Interviewer: The target is an intradiol ring-cleavage dioxygenases domain-containing protein from Flavobacteriaceae.

Its sequence is: MRPFIVLFYIGLILSSTTKISAQEIAFKSSTKNPFYDYSESVLSNVATIPDYDSKLEKLKITGTIYQSDGVTPAKDVILYIEQPNEDGSYEIVKTGSKRHVQHRAWVKTNENGEYTFFTFVPGKRLSSRKLKHIHPIIKAPNEREYDLPVYLFDDDPKLSKICRKRMKKQGVDCILTLEKENDILVAKKDIILNQKEKNI

The starting minibinder is: MRERFREAYDFFVEQANSGEASEADLVFFAYMYFRQFKPYLPEDLQERLRDEFLSDRDNAHYAMQAMHDALLG

Co-folded model of the target and the binder:
């Protein structure tokens, strides 16, 4: 019974009996699942992570999301990322009584299935055994969200040959290759919805 | 799914015992398999393992054992 937590999300629900909406349901779901903290009315196919301008290794992640056939662009797909800060820690902030990761963002693909995030290369803590990583979650229209394989970085010195071989054997394609364009790094990442293995 | 997880678990144990995989490798493998098998885990375990991987602790063995108990036990 912390009603205050409900008041601070975008799309603060001005409830009425006729306006119990998908947004209010998504808000309740998001108290345990940060993916649903978005408001659909503000989504676009381009998003900038909070504090982007202050980050040293600016990163553009861009690509096309395709339907399961691998060739048809998938419109209106929501893609979410969250990540550690440049020192490898998660910066946790509080909106009302709800705590959440500061460095997160959502996009919704356009008519051509295109999306772009402006973010930064996350770090790792000196004491951490974790690789540099970004957590992606994806949702097609009228479907439940699901985790994508975590994005790793090809130039991470801790990304060993053992890890690379295992991911290849498992058919996991999640290693970002960074190319420098002007003063930012660019990763191209196309995504094919679905269909590999959502089952038992 | 049980067969796929058993293969993952046996791989993890082999890597942990051989000394060839670094601690970073083991942490990554545990995390990779957590995301892969997450839909089959009880919700409270999903929450618990997510917190463990967000902490700056070496909990790879804990996570693999917890998933083993939930999926194979």
């Amino acid at each position: 019974m912390r009603p205050f937590i409900v008041l601070f999300y975008i799309g603060l629900i001005l409830s009425s009996t006729t306006k119990i909406s998908a947004q209010e349901i998504a808000f309740k779901s998001s108290t345990k699942n940060p993916f649903y903290d978005y408001s659909e009315s503000v989504l676009s196919n381009v998003a900038t992570i909070p504090d982007y301008d202050s980050k040293l290794e600016k990163l553009k992640i861009t690509g096309t999301i395709y339907q399961s056939d691998g060739v048809t662009p998938a419109k209106d797909v929501i893609l979410y990322i969250e990540q550690p800060n440049e020192d490898g820690s998660y910066e946790i902030v509080k909106t009302g009584s709800k705590r959440h990761v500061q460095h997160r963002a959502w996009v919704k693909t356009n008519e051509n299935g295109e999306y772009t995030f402006f973010t930064f290369v996350p770090g790792k803590r000196l004491s951490s055994r974790k690789l540099k990583h970004i957590h992606p979650i994806i949702k097609a229209p009228n479907e439940r969200e699901y985790d994508l394989p975590v994005y790793l970085f090809d130039d991470d010195p801790k990304l060993s040959k053992i890890c690379r071989k295992r991911m290849k054997k498992q058919g996991v394609d999640c290693i970002l290759t960074l190319e420098k364009e002007n003063d930012i790094l660019v990763a191209k990442k196309d995504i094919i919805l679905n269909q590999k293995e959502k089952n038992i | 799914m049980r067969e796929r997880f058993r293969e993952a678990y046996d791989f993890f144990v082999e890597q942990a015992n051989s000394g060839e995989a670094s601690e970073a490798d083991l942490v990554f493998f545990a995390y990779m398999y957590f995301r892969q098998f997450k839909p089959y885990l009880p919700e409270d375990l999903q929450e618990r393992l997510r917190d463990e991987f967000l902490s700056d602790r070496d909990n790879a063995h804990y996570a693999m054992q917890a998933m083993h108990d939930a999926l194979l036990g």

Designer: All structures and binding changes here are computed rather than measured, reflecting how a structure prediction model rates each variant's interface.

Interviewer: The first step mutates the binder with R4->Q/D25->I. What happens?

Designer: It ranks about the same, so the start remains the incumbent. Binder D25 hydrogen-bonds to target S160 and rests against C163. Isoleucine gives up the bond but touches both, along with target L131, so added packing may offset the loss. Binder R4 lies against target I200, which glutamine only grazes.

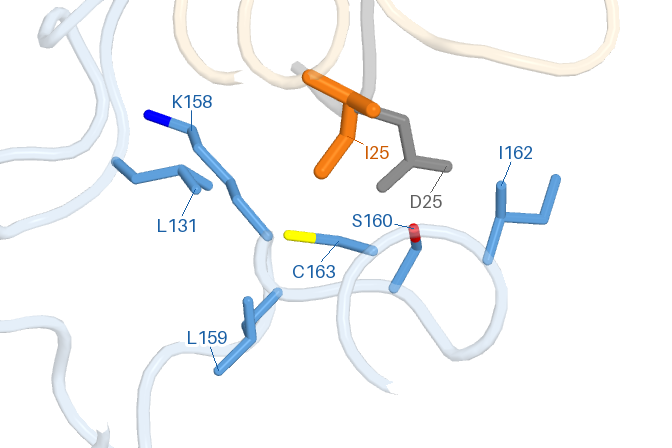
D25->I, with the old side chain in gray, the new one in orange, and target residues including L131, S160 and C163 in blue. Dashes in these pictures mark polar contacts in a single prediction; the text follows the consensus of the predictions, so the two can differ.

Interviewer: What about F29->I/Y40->E?

Designer: That pair is expected to hurt. Binder F29, in helix 2, lays its ring across I162, C163 and R166 on a target helix, while isoleucine finds no lasting contact. Position 40 has no steady partner either way, so the lost ring is the likelier cause, though this step doesn't isolate it.

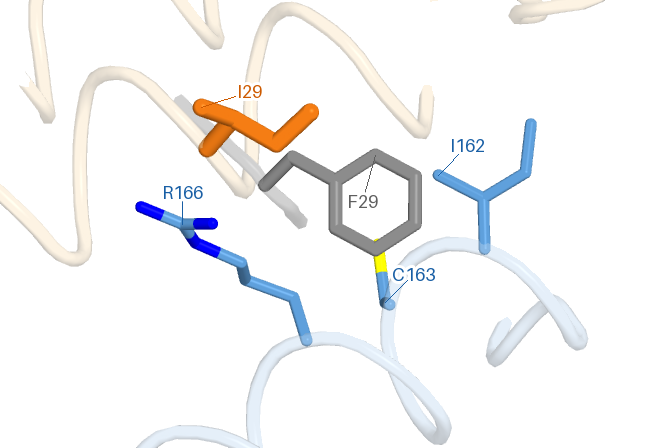
F29->I beside target I162, C163 and R166.

Interviewer: And R35->Y?

Designer: It is predicted to bind far more tightly and becomes the incumbent. The arginine, in helix 2, forms a salt bridge with target D147 and hydrogen-bonds to H135 and the backbone of P136 and L148. Tyrosine instead settles against target H135 and D147, while binder Y31 shifts from target H135 toward Y90 and H133. I infer that tyrosine fits this surface better than a long, flexible cation, whose polar bonds must repay the cost of shedding water.

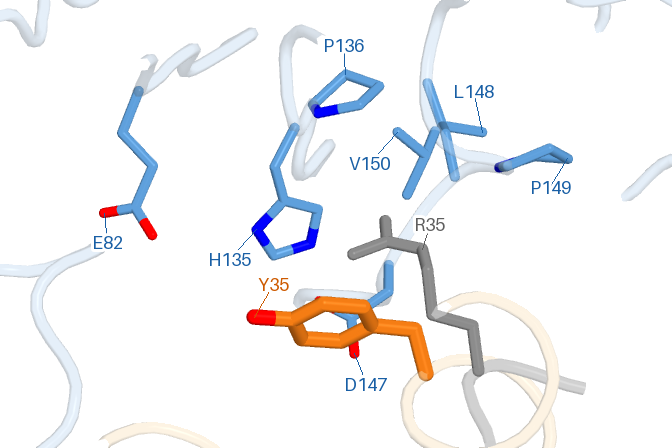
R35->Y among target residues including H135, D147 and V150.

Interviewer: How does R57->K fare on that background?

Designer: The ranking hardly moves, and the incumbent stays. Either side chain in this binder loop is positive and only brushes target R129, so the chemistry changes little.

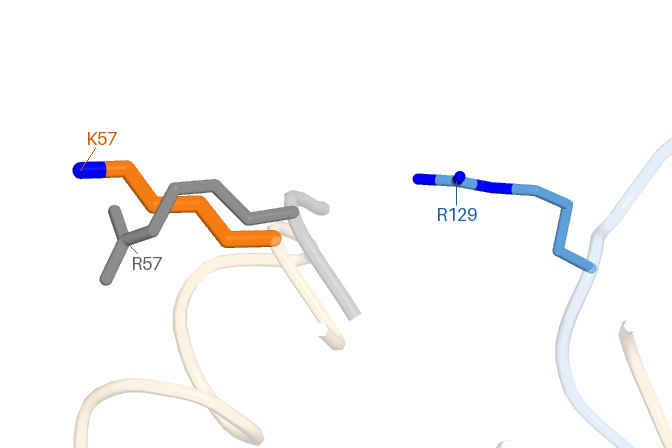
R57->K near target R129.

Interviewer: What does E43->K/F53->M do?

Designer: It is computed to be about neutral and isn't kept. Both positions are in binder helix 3, where 43 never engages the target steadily. F53 skims target Y90 and K130, whereas methionine makes a backbone hydrogen bond with K130. Binder Y35 gains contacts as Y31 loses some, which may even things out.

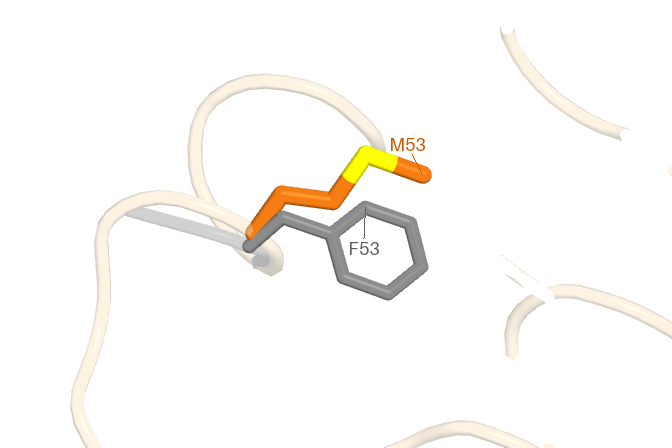
F53->M, with no target residue close enough to draw.

Interviewer: And Q15->H?

Designer: No real change is predicted. Glutamine and histidine both sit at the fringe of target I162, so this helix 1 position seems to contribute little with either.

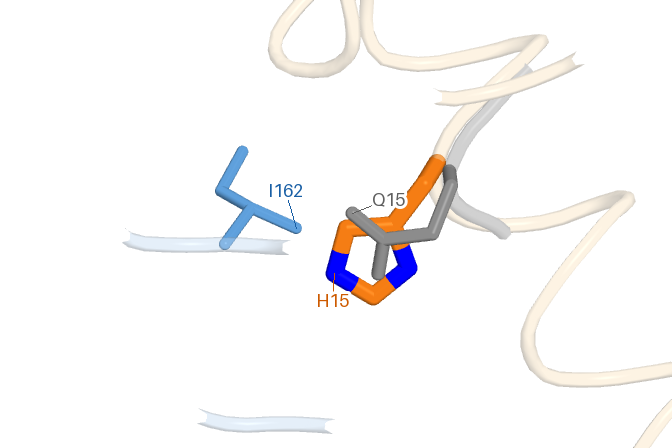
Q15->H near target I162.

Interviewer: What comes of E7->Y/D58->P?

Designer: It ranks higher, and both mutations enter the incumbent. Binder position 7 loses its salt bridge to target R166, and the tyrosine has no steady partner here. In the loop, proline stays against target K130 but drops the aspartate's salt bridge. Elsewhere, binder D51 pairs with target R99. Proline might stiffen the loop usefully, but the contacts don't clearly explain the gain, and neither mutation can take the credit alone.

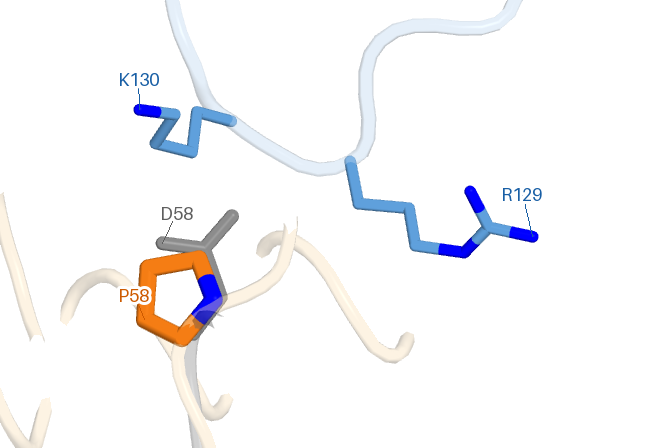
D58->P beside target R129 and K130.

Interviewer: How about F28->L?

Designer: It ranks level with the incumbent, so phenylalanine stays. The ring sits in a hydrophobic patch of target L131, V150, L152, C163 and M167. Leucine reaches all but V150, which binder M32 picks up, so the smaller hydrophobe appears sufficient.

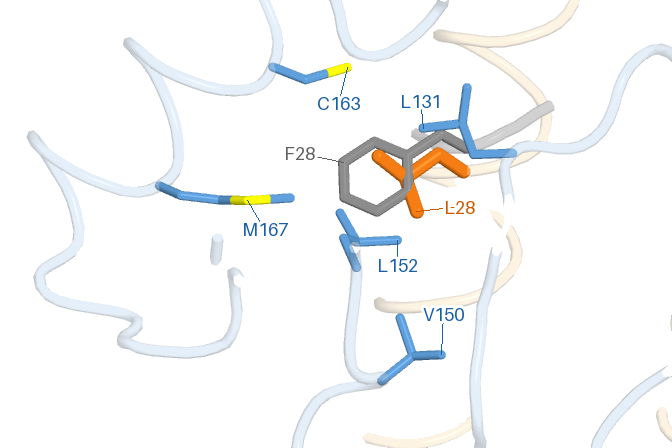
F28->L amid target L131, V150, L152, C163 and M167.

Interviewer: And E23->D/R57->Y?

Designer: The pair is expected to make little difference and is set aside. Tyrosine still leans on target R129 and removes a positive charge from beside it. However, shortening binder E23 to aspartate loses a salt bridge to that same arginine. The effects may cancel.

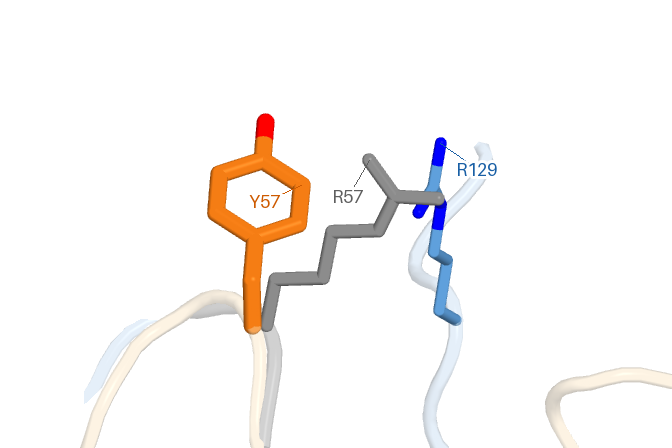
R57->Y beside target R129.

Interviewer: What happens with F28->L/Y31->R?

Designer: This is computed to be favorable and becomes the incumbent. Leucine keeps target L131, L152 and C163, and arginine lies against target H133 as the tyrosine did. Both let go of target V150, while binder M32 gains contact with it and with L152. Since F28->L alone is neutral, the gain seems to need Y31->R, by itself or together with the leucine. Repacking along helix 2 is a possible reason.

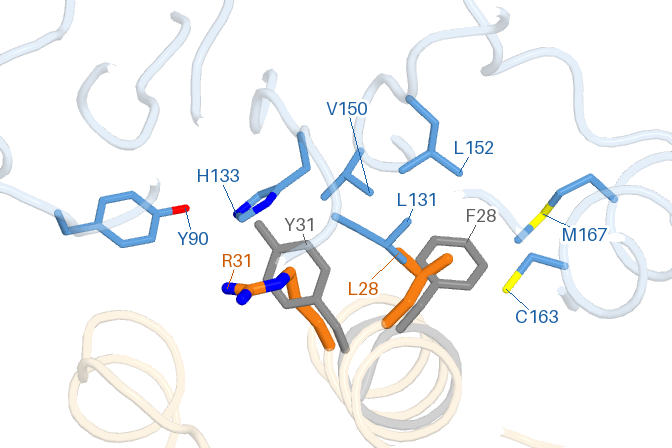
F28->L/Y31->R with target residues including L131, H133, V150 and L152.

Interviewer: From there, what does F11->E/Y35->R do?

Designer: It is predicted to bind far more weakly. In the incumbent, binder Y35 hydrogen-bonds to target H135 and nestles against H135, D147 and V150. Arginine leaves H135 and V150 and pairs with target E197. Binder position 11 trades packing against target R166 for a salt bridge with K169. The new charge pairs apparently can't replace the rings, which agrees with the earlier result at 35, though either mutation may contribute.

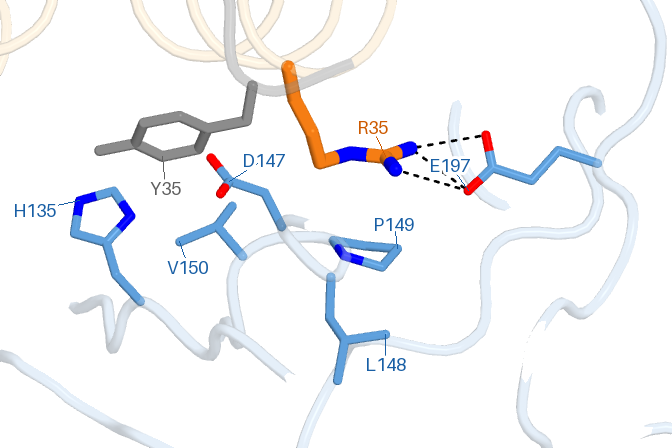
Y35->R with target residues including H135, D147 and E197.

Interviewer: And L54->Y?

Designer: The prediction is essentially unchanged, so leucine stays. From helix 3 it already meets target Y90, I92 and V101. Tyrosine keeps those and adds a hydrogen bond to target E82, but binder R50 loses its hold on target P34 and R99, perhaps offsetting that.

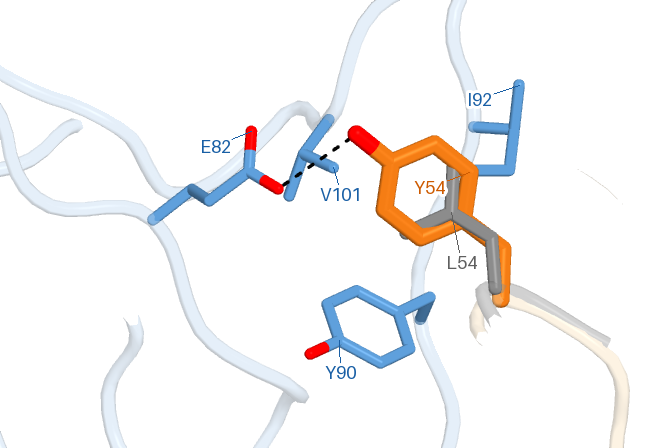
L54->Y among target E82, Y90, I92 and V101.

Interviewer: Where does Y7->E/R31->M land?

Designer: About even, and it isn't carried forward. Binder Y7, which by now rests on target R166, gives way to a glutamate that salt-bridges R166 and hydrogen-bonds to target N199. Methionine keeps target H133 and adds V150, suggesting that position 31 can do without a charge.

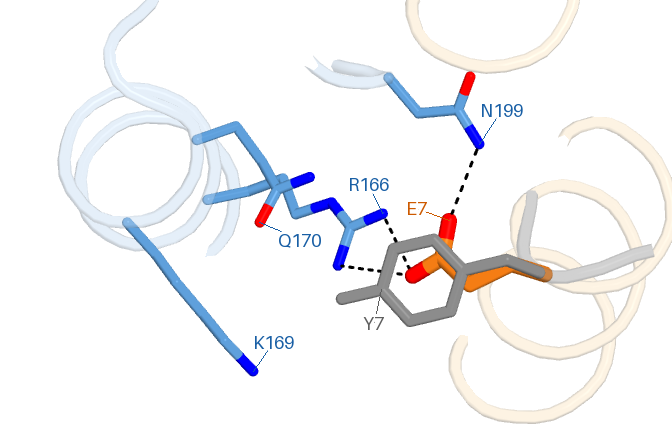
Y7->E near target R166, K169, Q170 and N199.

Interviewer: And Y7->K/R31->M?

Designer: Again the ranking holds steady, as does the incumbent. Lysine loses the contact with target R166, while methionine once more covers target H133 and V150. With methionine at 31, opposite charges at binder position 7 fare alike, so that site looks tolerant.

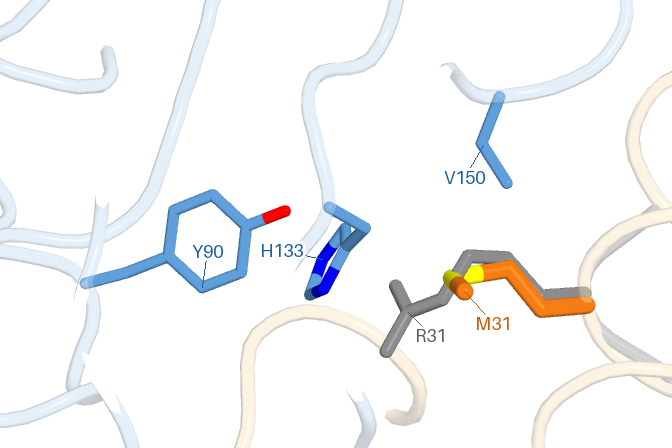
R31->M beside target Y90, H133 and V150.

Interviewer: What about Y33->Q?

Designer: It is expected to hurt a great deal. Binder Y33, in helix 2, lies against I200 at the end of the target chain and hydrogen-bonds to its backbone. Glutamine holds no steady contact, and the binder is modelled in a different pose. As this is the only mutation, the tyrosine probably helps set the binder's placement.

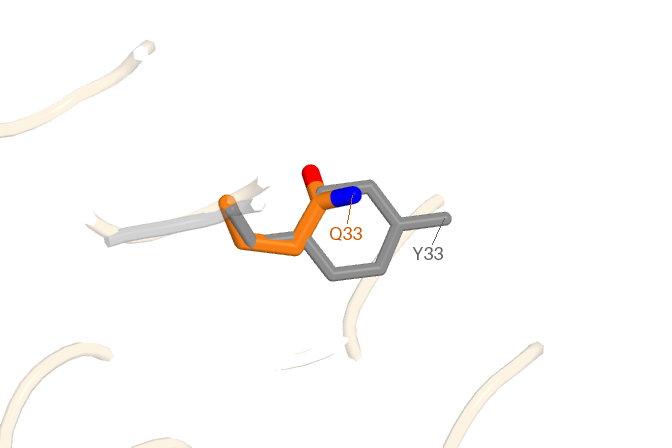
Y33->Q, with the old binder laid onto the new pose and no target residue near enough to draw.

Interviewer: How does F29->I/F37->V compare?

Designer: It ranks lower. Isoleucine again gives up target I162, C163 and R166. Binder F37 only grazes target N199, whereas valine makes contact with I200. Both steps containing F29->I fall behind, which suggests that a short, branched side chain can't span this target helix, although each includes another mutation.

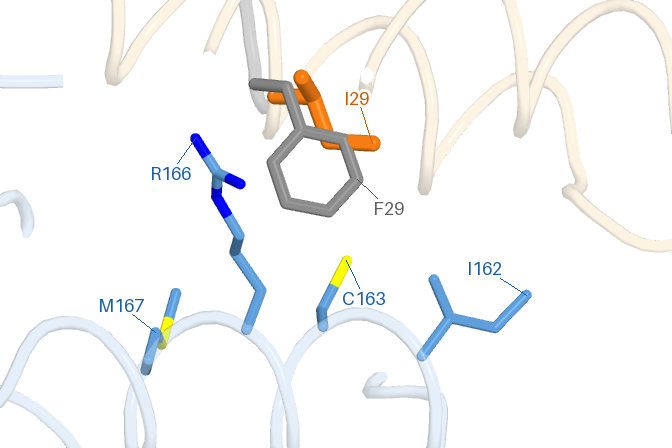
F29->I beside target I162, C163, R166 and M167.

Interviewer: And F11->Y/Y35->F?

Designer: That is computed to be strongly unfavorable, and the binder sits differently on the target. Phenylalanine at 35 still touches target H135 and V150, but lacks the hydroxyl that bonds to H135 and loses D147. Tyrosine at 11 loses the contact with target R166. Either removing one hydroxyl or adding the other could be responsible.

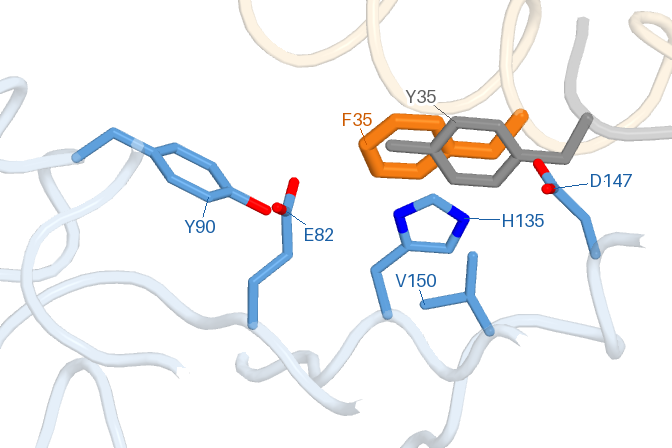
Y35->F with target residues including H135, D147 and V150.

Interviewer: What does R4->N/Q36->F give?

Designer: Predicted binding is about the same, so the incumbent stands. Binder R4 and Q36 both hydrogen-bond to target N199, and Q36 also bonds to the backbone of I200. Asparagine merely skims target I200, while phenylalanine lies against E197 and I200. Packing may substitute for polar bonds here.

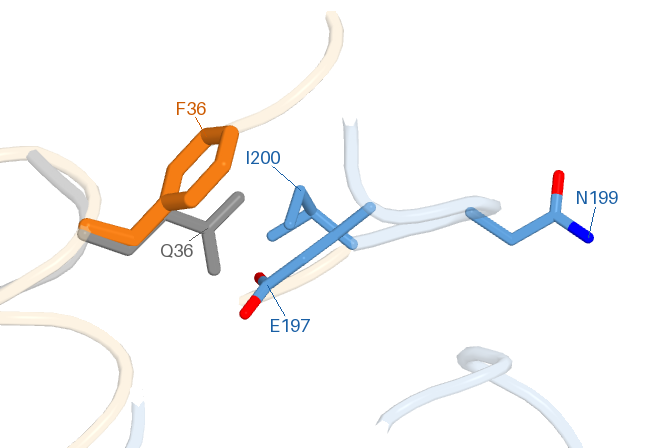
Q36->F near target E197, N199 and I200.

Interviewer: Which design ranks highest overall?

Designer: The one carrying E7->Y/F28->L/Y31->R/R35->Y/D58->P. It is predicted to bind far more tightly than the start, with a confidently modelled interface.

Its sequence is: MRERFRYAYDFFVEQANSGEASEADLVLFARMYFYQFKPYLPEDLQERLRDEFLSDRPNAHYAMQAMHDALLG

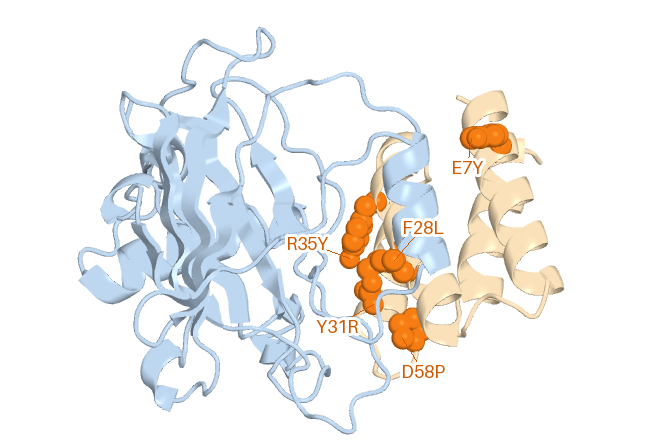
The whole final complex, with the target in pale blue, the binder in pale orange, and side chains that differ from the start as orange spheres.

Interviewer: So what does this target want from a binder?

Designer: The predictions favor an interface carried by binder helix 2. The clearest preferences, each from a single mutation, are tyrosine over arginine at 35, against target H135, D147 and V150, and tyrosine over glutamine at 33, against target I200. Paired mutations also support phenylalanine at 29, across target I162, C163 and R166, and less certainly phenylalanine at 11, beside R166.

The target's hydrophobic patch around L131, V150 and L152 suits leucine at binder position 28, with M32 alongside. At 31, a long, flexible side chain against target H133 is favored, and methionine seems to serve about as well as arginine. Binder position 54 accepts leucine or tyrosine against target Y90, I92 and V101. Proline at 58 belongs to a favorable pair, while 4, 7, 15, 36 and 57 appear tolerant of the substitutions tried.

The predictions argue against giving up the rings at binder positions 29, 33 and 35, or assuming that phenylalanine and tyrosine are interchangeable. They also give little reason to trade a well-seated aromatic side chain for an extra salt bridge.